# Fitting a minibinder to the copper chaperone PCu(A)C

The surface this binder covers on PCu(A)C, a copper chaperone from Alphaproteobacteria, is a stretch of methionine-rich strands bordered by loops, with several prolines and a few charged side chains. The binder, 71 residues long, lays its own strands against it.

Target sequence: MNRRFSRLSGALFALFLAAAPAAAHEVKVGAIEITDLWARATPPAAPAAGGFLTITNHGSEPDRLISAASDAAEKVEIHEMKTENGTMIMRPVAGGVDIPAGGTVALAPGGYHIMFIRPKAPLVEGGKVAVTLTFEKAGAVDTFLHILPVGSPGPKPDADAGHAGGHDHQHMNMGQ

Starting binder: MKDFNDVVKGKPNMTIEELIEALNKLIEFAKSKKYPYLVEVVNQEKYITVTIEALDKDGELKGVQLKAKKQ

Backbone model:
Amino acid sequence: MNRRFSRLSGALFALFLAAAPAAAHEVKVGAIEITDLWARATPPAAPAAGGFLTITNHGSEPDRLISAASDAAEKVEIHEMKTENGTMIMRPVAGGVDIPAGGTVALAPGGYHIMFIRPKAPLVEGGKVAVTLTFEKAGAVDTFLHILPVGSPGPKPDADAGHAGGHDHQHMNMGQ
Amino acid sequence: MKDFNDVVKGKPNMTIEELIEALNKLIEFAKSKKYPYLVEVVNQEKYITVTIEALDKDGELKGVQLKAKKQ
């Protein structure tokens, strides 16, 4: 494999680096694996900011995400979008989010998500926001979410489009 | 007495025009109550999803999601 970082590598390398950050970040605690950790940037004085991630339980027993905490906001809650009386509204999740044995649960826009209520400073694109996640069986883990641009649907590109460029050489340590 | 979550009634297969009309009602309600609010837009292949979040007078975060089908 040619590491032809000659005259062209700077520009191409920069493009790949801009596209790759979320794919490289994995977090493990007990049998739990957490991937695709991101948050949306906020304008000044935003009342809240959304945080998202994917949880895979590799264990033979169910687990539950019971809380999220961060010094980045006055309060952090786990919320879900739920239809009530014909309206889709946001509600705090009581009792946490169940993670079945061998299952994967996404905290994504339009579903379950972490809310940073009254952020102490704006979440700035390209930065990180710290969070502690507590699982009923696996315990607590400290990590961070990558802050993506306002309006981002997520760190993963569309399956078809996202693999057309340099990063579809398969995540496999091609990220230089 | 209306709550932020009761301002509009969502429906499946909302048009873009219906979404804009509903969003405007939610924004005007939040402004009239002086609630801080944020509008988040996710533009995807078949749908536009808009979420508006507001902190009410008790410090509780309220949120409504509107989803419209693209033609």
């Amino acid at each position: 494999m040619n590491r032809r970082f000659s005259r062209l590598s700077g520009a191409l390398f920069a493009l790949f680096l801009a596209a790759a950050p979320a794919a490289a970040h994995e977090v493990k605690v007990g049998a739990i694996e957490i991937t695709d950790l991101w948050a949306r940037a906020t304008p000044p004085a935003a009342p809240a900011a959304g945080g998202f991630l994917t949880i895979t339980n590799h264990g033979s027993e169910p687990d539950r995400l019971i809380s999220a905490a961060s010094d980045a906001a006055e309060k952090v809650e786990i919320h879900e979008m739920k239809t009530e009386n014909g309206t889709m509204i946001m509600r705090p999740v009581a009792g946490g989010v169940d993670i079945p044995a061998g299952g994967t649960v996404a905290l994504a826009p339009g579903g379950y998500h972490i809310m940073f209520i009254r952020p102490k400073a704006p979440l700035v694109e390209g930065g990180k926001v710290a969070v502690t996640l507590t699982f009923e069986k696996a315990g607590a883990v400290d990590t961070f979410l990558h802050i993506l641009p306002v309006g981002s649907p997520g760190p993963k590109p569309d399956a078809d489009a996202g693999h057309a460029g340099g990063h579809d050489h398969q995540h496999m340590n091609m990220g230089q | 007495m209306k709550d932020f979550n009761d301002v509009v009634k969502g429906k499946p297969n909302m048009t873009i025009e219906e979404l804009i009309e509903a969003l405007n009602k939610l924004i005007e309600f939040a402004k009239s109550k002086k609630y801080p609010y944020l509008v988040e837009v996710v533009n995807q292949e078949k749908y536009i999803t808009v979420t508006i979040e507001a902190l009410d007078k008790d410090g509780e975060l309220k949120g409504v999601q509107l989803k419209a089908k693209k033609q």

Every structure and outcome here is computed, and no binding has been measured. Each variant carries one mutation in the binder and is compared with the reference, the best design up to that point.

## 1. p.Leu55Tyr

Q: Does p.Leu55Tyr help or harm predicted binding?

A: It harms it badly. Leu55, on the binder's second strand, rests against target Pro47 and Arg118. With tyrosine there, no reliable placement of the binder emerges. The rigid ring may be too bulky for a spot that suits leucine.

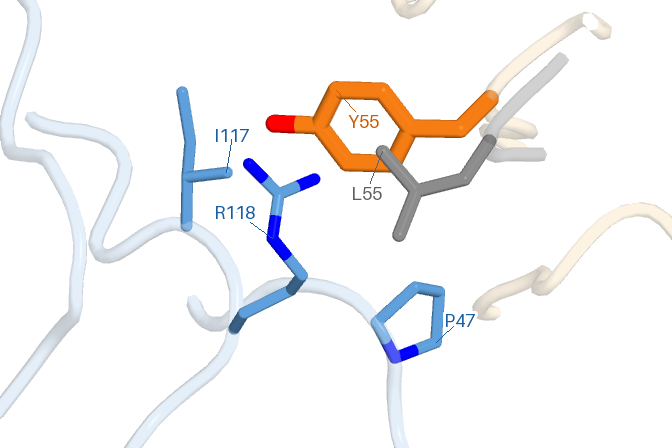
Close-up of p.Leu55Tyr with the old side chain in gray, the new one in orange, and target Pro47, Ile117 and Arg118 in blue. These views use one predicted model apiece and draw its polar contacts as dashes; some don't hold up in repeat predictions, and the text doesn't count them.

## 2. p.Glu53Asp

Q: In which direction does p.Glu53Asp push modelled binding?

A: Upward. Glu53, also on the second strand, lies against target Met90, whereas the shorter aspartate only grazes Pro47, Met90 and Met115. Those neighbors are all nonpolar, so drawing the negative charge back may be worth more than the lost packing. This variant becomes the reference.

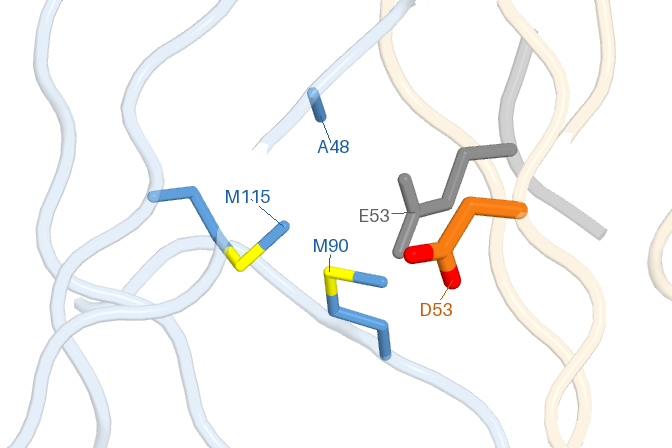
Binder p.Glu53Asp beside target Ala48, Met90 and Met115.

## 3. p.Leu23Phe

Q: Is predicted binding lower or higher after p.Leu23Phe?

A: Lower. Position 23 sits in the binder's first helix, and neither side chain makes lasting contact with the target. The interface offers no explanation, though the larger ring might disturb the binder's own packing. Leucine stays.

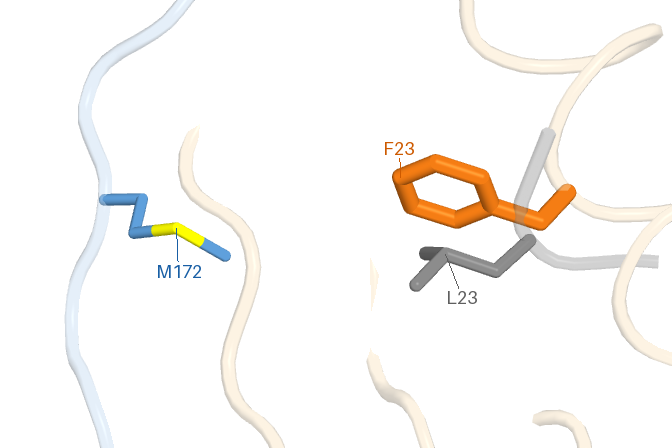
Binder p.Leu23Phe, shown with target Met172.

## 4. p.Leu55Arg

Q: Briefly, what does p.Leu55Arg do to computed binding?

A: It impairs it severely. As with tyrosine, the leucine that meets target Pro47 and Arg118 is gone, and the binder's position becomes uncertain. Repulsion from Arg118 could contribute, but it would not account for neutral tyrosine. The shared explanation is more likely that both replacements are longer and more polar than this site tolerates.

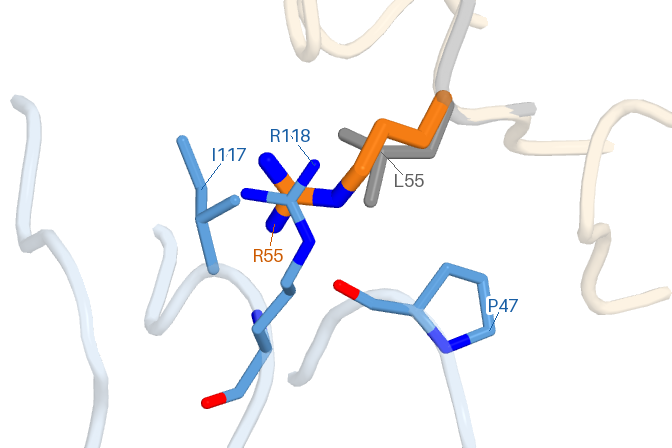
The p.Leu55Arg variant laid onto the earlier design's pose, with target Pro47, Ile117 and Arg118.

## 5. p.Leu38Met

Q: Is predicted binding diminished in the p.Leu38Met variant?

A: Yes, it is diminished. From the first strand, binder Leu38 presses on target Pro43, Pro47 and His171. Methionine keeps both prolines but loses the histidine. Branched leucine may fill this space better than a slender, flexible chain does, and the reference keeps it.

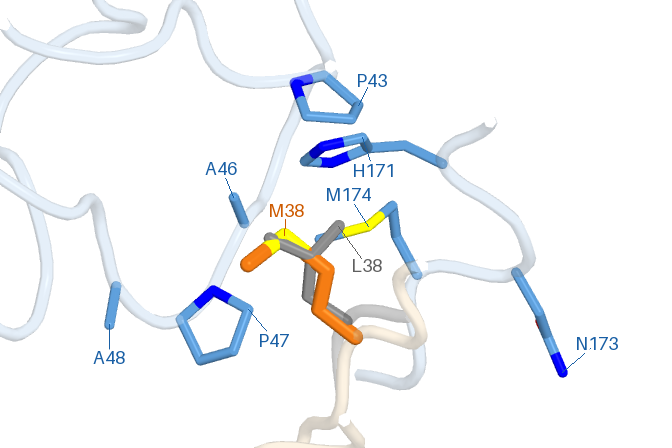
Binder p.Leu38Met among target residues including Pro43, Pro47 and His171.

## 6. p.Val41Glu

Q: Put plainly, is p.Val41Glu expected to help or harm binding?

A: To harm it, by a wide margin. Binder Val41 only brushes target Gly151 and Gln170, yet the glutamate variant yields no trustworthy complex. Such light contacts hardly explain the drop. Valine favors strands, so it may be supporting the binder's first strand in a way a charged residue cannot.

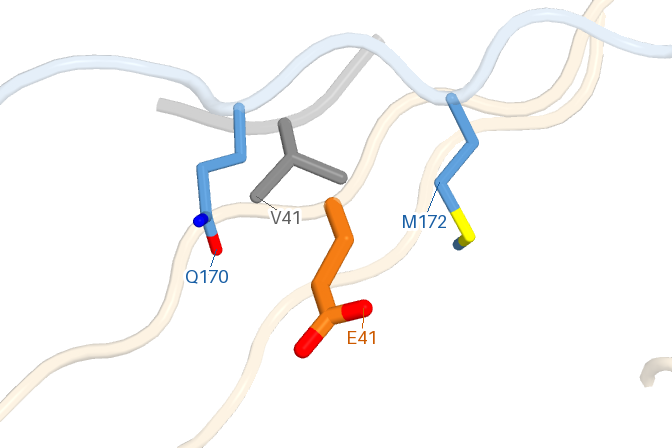
Binder p.Val41Glu, shown with target Gln170 and Met172.

## 7. p.Gln65Met

Q: Which way does p.Gln65Met move predicted binding?

A: Sharply upward. In the reference, Gln65 on the third strand touches target Met88 and forms a backbone-to-backbone hydrogen bond with it. Methionine preserves both interactions and also reaches target Met81 and Gly110. Elsewhere, binder Val42 regains the contact with target Pro153 that it has in the starting design.

Replacing a polar amide with a greasy side chain of similar length probably suits a patch built from methionines, while the backbone pairing carries on undisturbed. The new reference holds Asp53 and Met65.

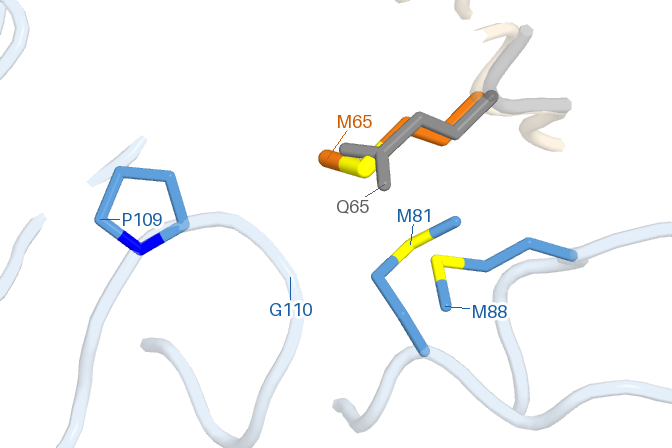
Binder p.Gln65Met beside target Met81, Met88, Pro109 and Gly110.

## 8. p.Asp53Ile

Q: Does p.Asp53Ile leave modelled binding lower or higher?

A: Higher. Where binder Asp53 skims target Pro47, Met90 and Met115, isoleucine settles against Met90. The original glutamate also reaches Met90, so contact alone seems insufficient. One reading fits all three residues: this nonpolar patch does better with the charge pulled back, and better again with a hydrocarbon in its place. Ile53 joins Met65 in the reference.

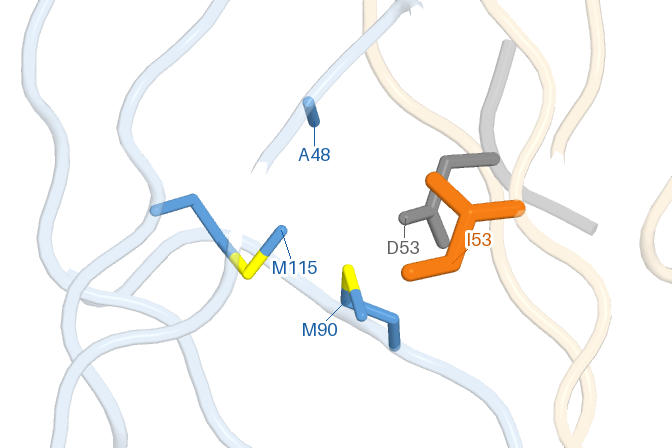
Binder p.Asp53Ile beside target Ala48, Met90 and Met115.

## 9. p.Lys11Glu

Q: In short, how does p.Lys11Glu affect predicted binding?

A: It has no real effect. In this binder loop, lysine and glutamate alike make only glancing contact with target Gly86. Reversing the charge probably matters little because neither has a charged partner on the target. The reference is unchanged.

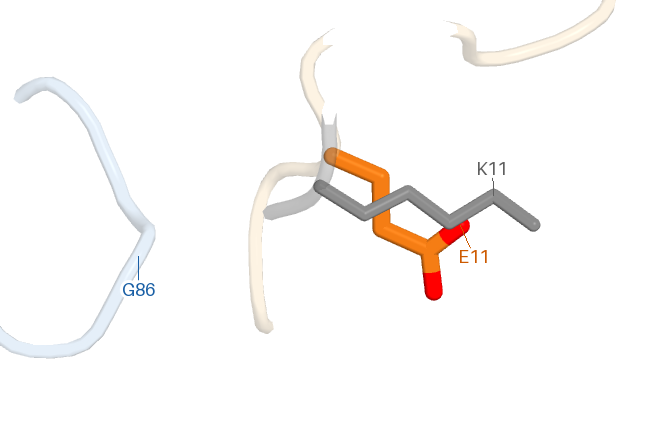
Binder p.Lys11Glu near target Gly86.

## 10. p.Pro36Val

Q: Does computed binding diminish with p.Pro36Val?

A: No, it is about the same. Pro36, in the loop before the binder's first strand, just reaches target Pro47. Valine sits more firmly against it, and binder Ile53 picks up target Met115. The added contacts bring no clear benefit, so the mutation is not carried forward.

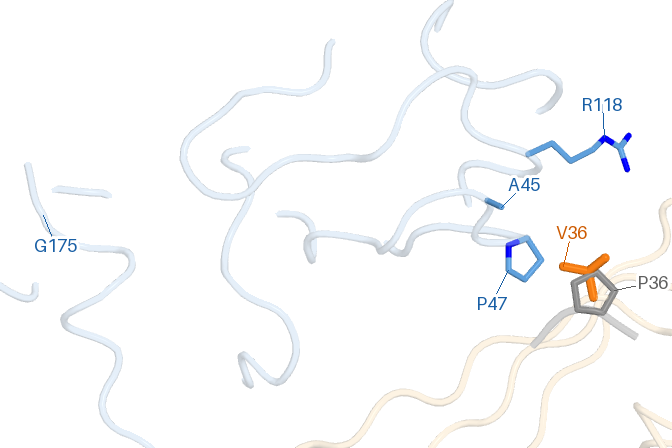
Binder p.Pro36Val with target Ala45, Pro47, Arg118 and Gly175.

## 11. p.Leu61Ile

Q: Is p.Leu61Ile a help or a harm to predicted binding?

A: Neither, really. Leu61, on the binder's third strand, nestles among target Ala48, His79, Met90, Met115 and Ile117. Isoleucine gives up Ala48 and Met90 but holds the rest. This largely nonpolar hollow appears to accept either shape of a similarly sized hydrocarbon. The reference retains leucine.

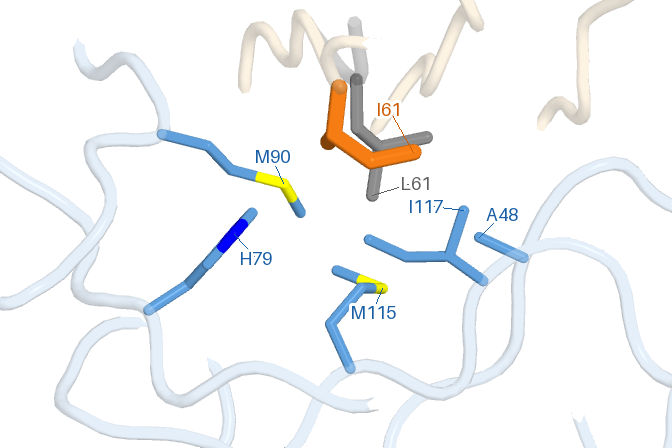
Binder p.Leu61Ile among target Ala48, His79, Met90, Met115 and Ile117.

## 12. p.Val42Asn

Q: Where does p.Val42Asn send modelled binding?

A: Steeply downward. Binder Val42, on the first strand, leans on target Gly151 and Pro153, while asparagine keeps no steady hold on the target. New contacts appear elsewhere: binder Ile53 meets target Pro47 and Ala48, and binder Gly59 makes a backbone hydrogen bond to target Lys75. These do not compensate. A polar amide is probably a poor substitute for valine's methyl groups against a proline ring, and valine stays.

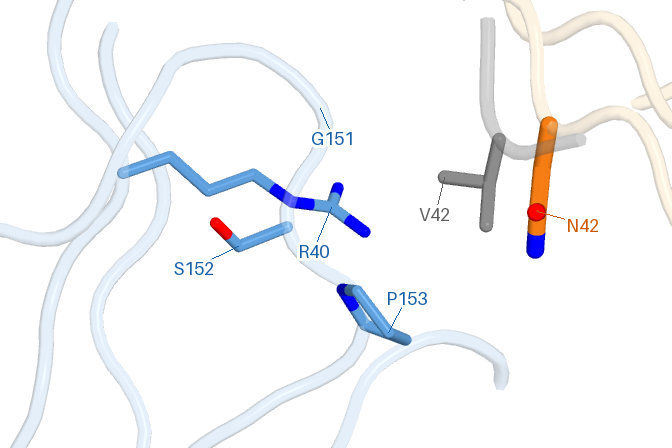
Binder p.Val42Asn with target Arg40, Gly151, Ser152 and Pro153.

## 13. p.Glu40Trp

Q: After p.Glu40Trp, is binding expected to be lower or higher?

A: Much lower. The binder's Glu40, on the first strand, forms a salt bridge with the target's Arg40. Tryptophan lies against that arginine and target Met172 but cannot pair with the charge. Binder Val42 also loses target Pro153, and binder Met65 loses target Gly110. The ring seems to cost the salt bridge and unsettle packing elsewhere, so glutamate remains.

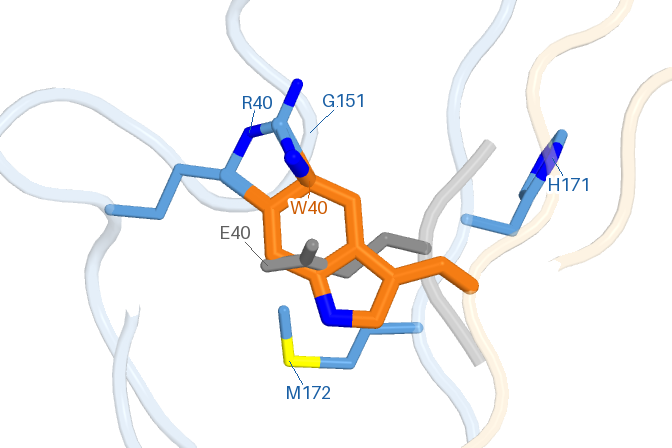
Binder p.Glu40Trp with target Arg40, Gly151, His171 and Met172.

## 14. p.Tyr37Thr

Q: Briefly, what does p.Tyr37Thr mean for predicted binding?

A: Essentially no effect. On the binder's first strand, both tyrosine and threonine make only faint contact with target Pro47, although binder Pro36 now rests against that proline. The aromatic ring apparently contributes little to the interface. The reference stands.

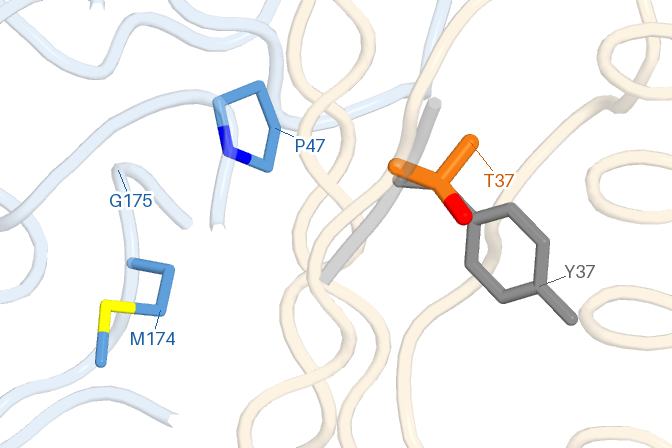
Binder p.Tyr37Thr with target Pro47, Met174 and Gly175.

## 15. p.Gln44Glu

Q: Is modelled binding diminished by p.Gln44Glu?

A: No, it is essentially undiminished. Gln44, in a binder loop, lies against target Asp158. Glutamate drops that contact and merely grazes target Pro153. The loop may let the new negative charge avoid the aspartate at little cost. The mutation is not adopted.

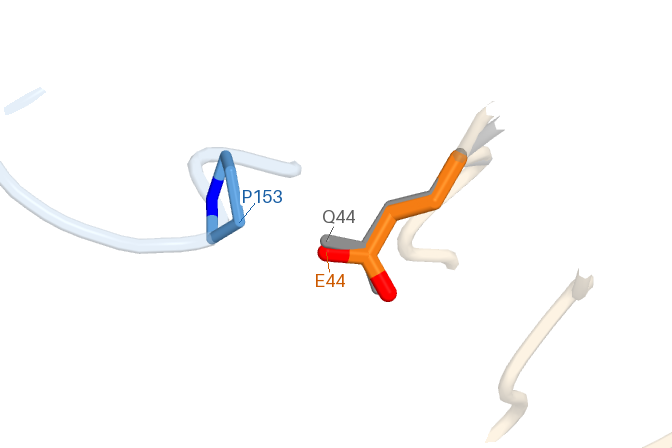
Binder p.Gln44Glu near target Pro153, with the old binder laid onto the new pose.

## The best design

The best design differs from the start by p.Glu53Ile, reached by way of aspartate, and p.Gln65Met. Its predicted binding is far better than the starting binder's, and its interface is modelled with confidence.

Final binder: MKDFNDVVKGKPNMTIEELIEALNKLIEFAKSKKYPYLVEVVNQEKYITVTIIALDKDGELKGVMLKAKKQ

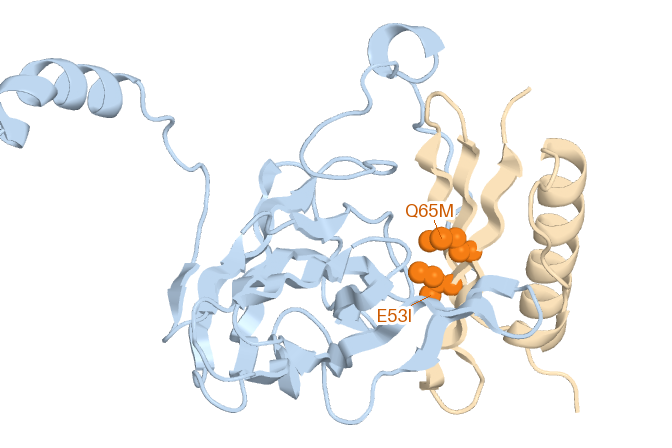
The whole final complex, with the target in pale blue, the binder in pale orange, and the side chains that differ from the start as orange spheres.

## What this target wants from a binder

The predictions favor a strand paired with the target's backbone and nonpolar side chains over its methionines. Binder Gly63 and Met65 hydrogen-bond to the backbone of target Met90 and Met88. Methionine at binder position 65 covers target Met81 and Met88, isoleucine at 53 covers Met90, and either leucine or isoleucine at 61 serves the hollow by His79, Met115 and Ile117.

Around the target's prolines, the predictions favor compact, branched hydrocarbons: binder Leu38 on Pro43 and Pro47, Leu55 on Pro47 and Arg118, and Val42 on Pro153. One charge worth keeping is binder Glu40, paired with target Arg40. Binder Leu23 and Val41 are also best retained, despite having little or no target contact.

The models argue against long, more polar residues at binder position 55, an amide at 42, a charge at 41 or 53, and a bulky ring at 23 or 40. Binder positions 11, 36, 37 and 44 tolerate the substitutions tried, but offer no clear predicted gain.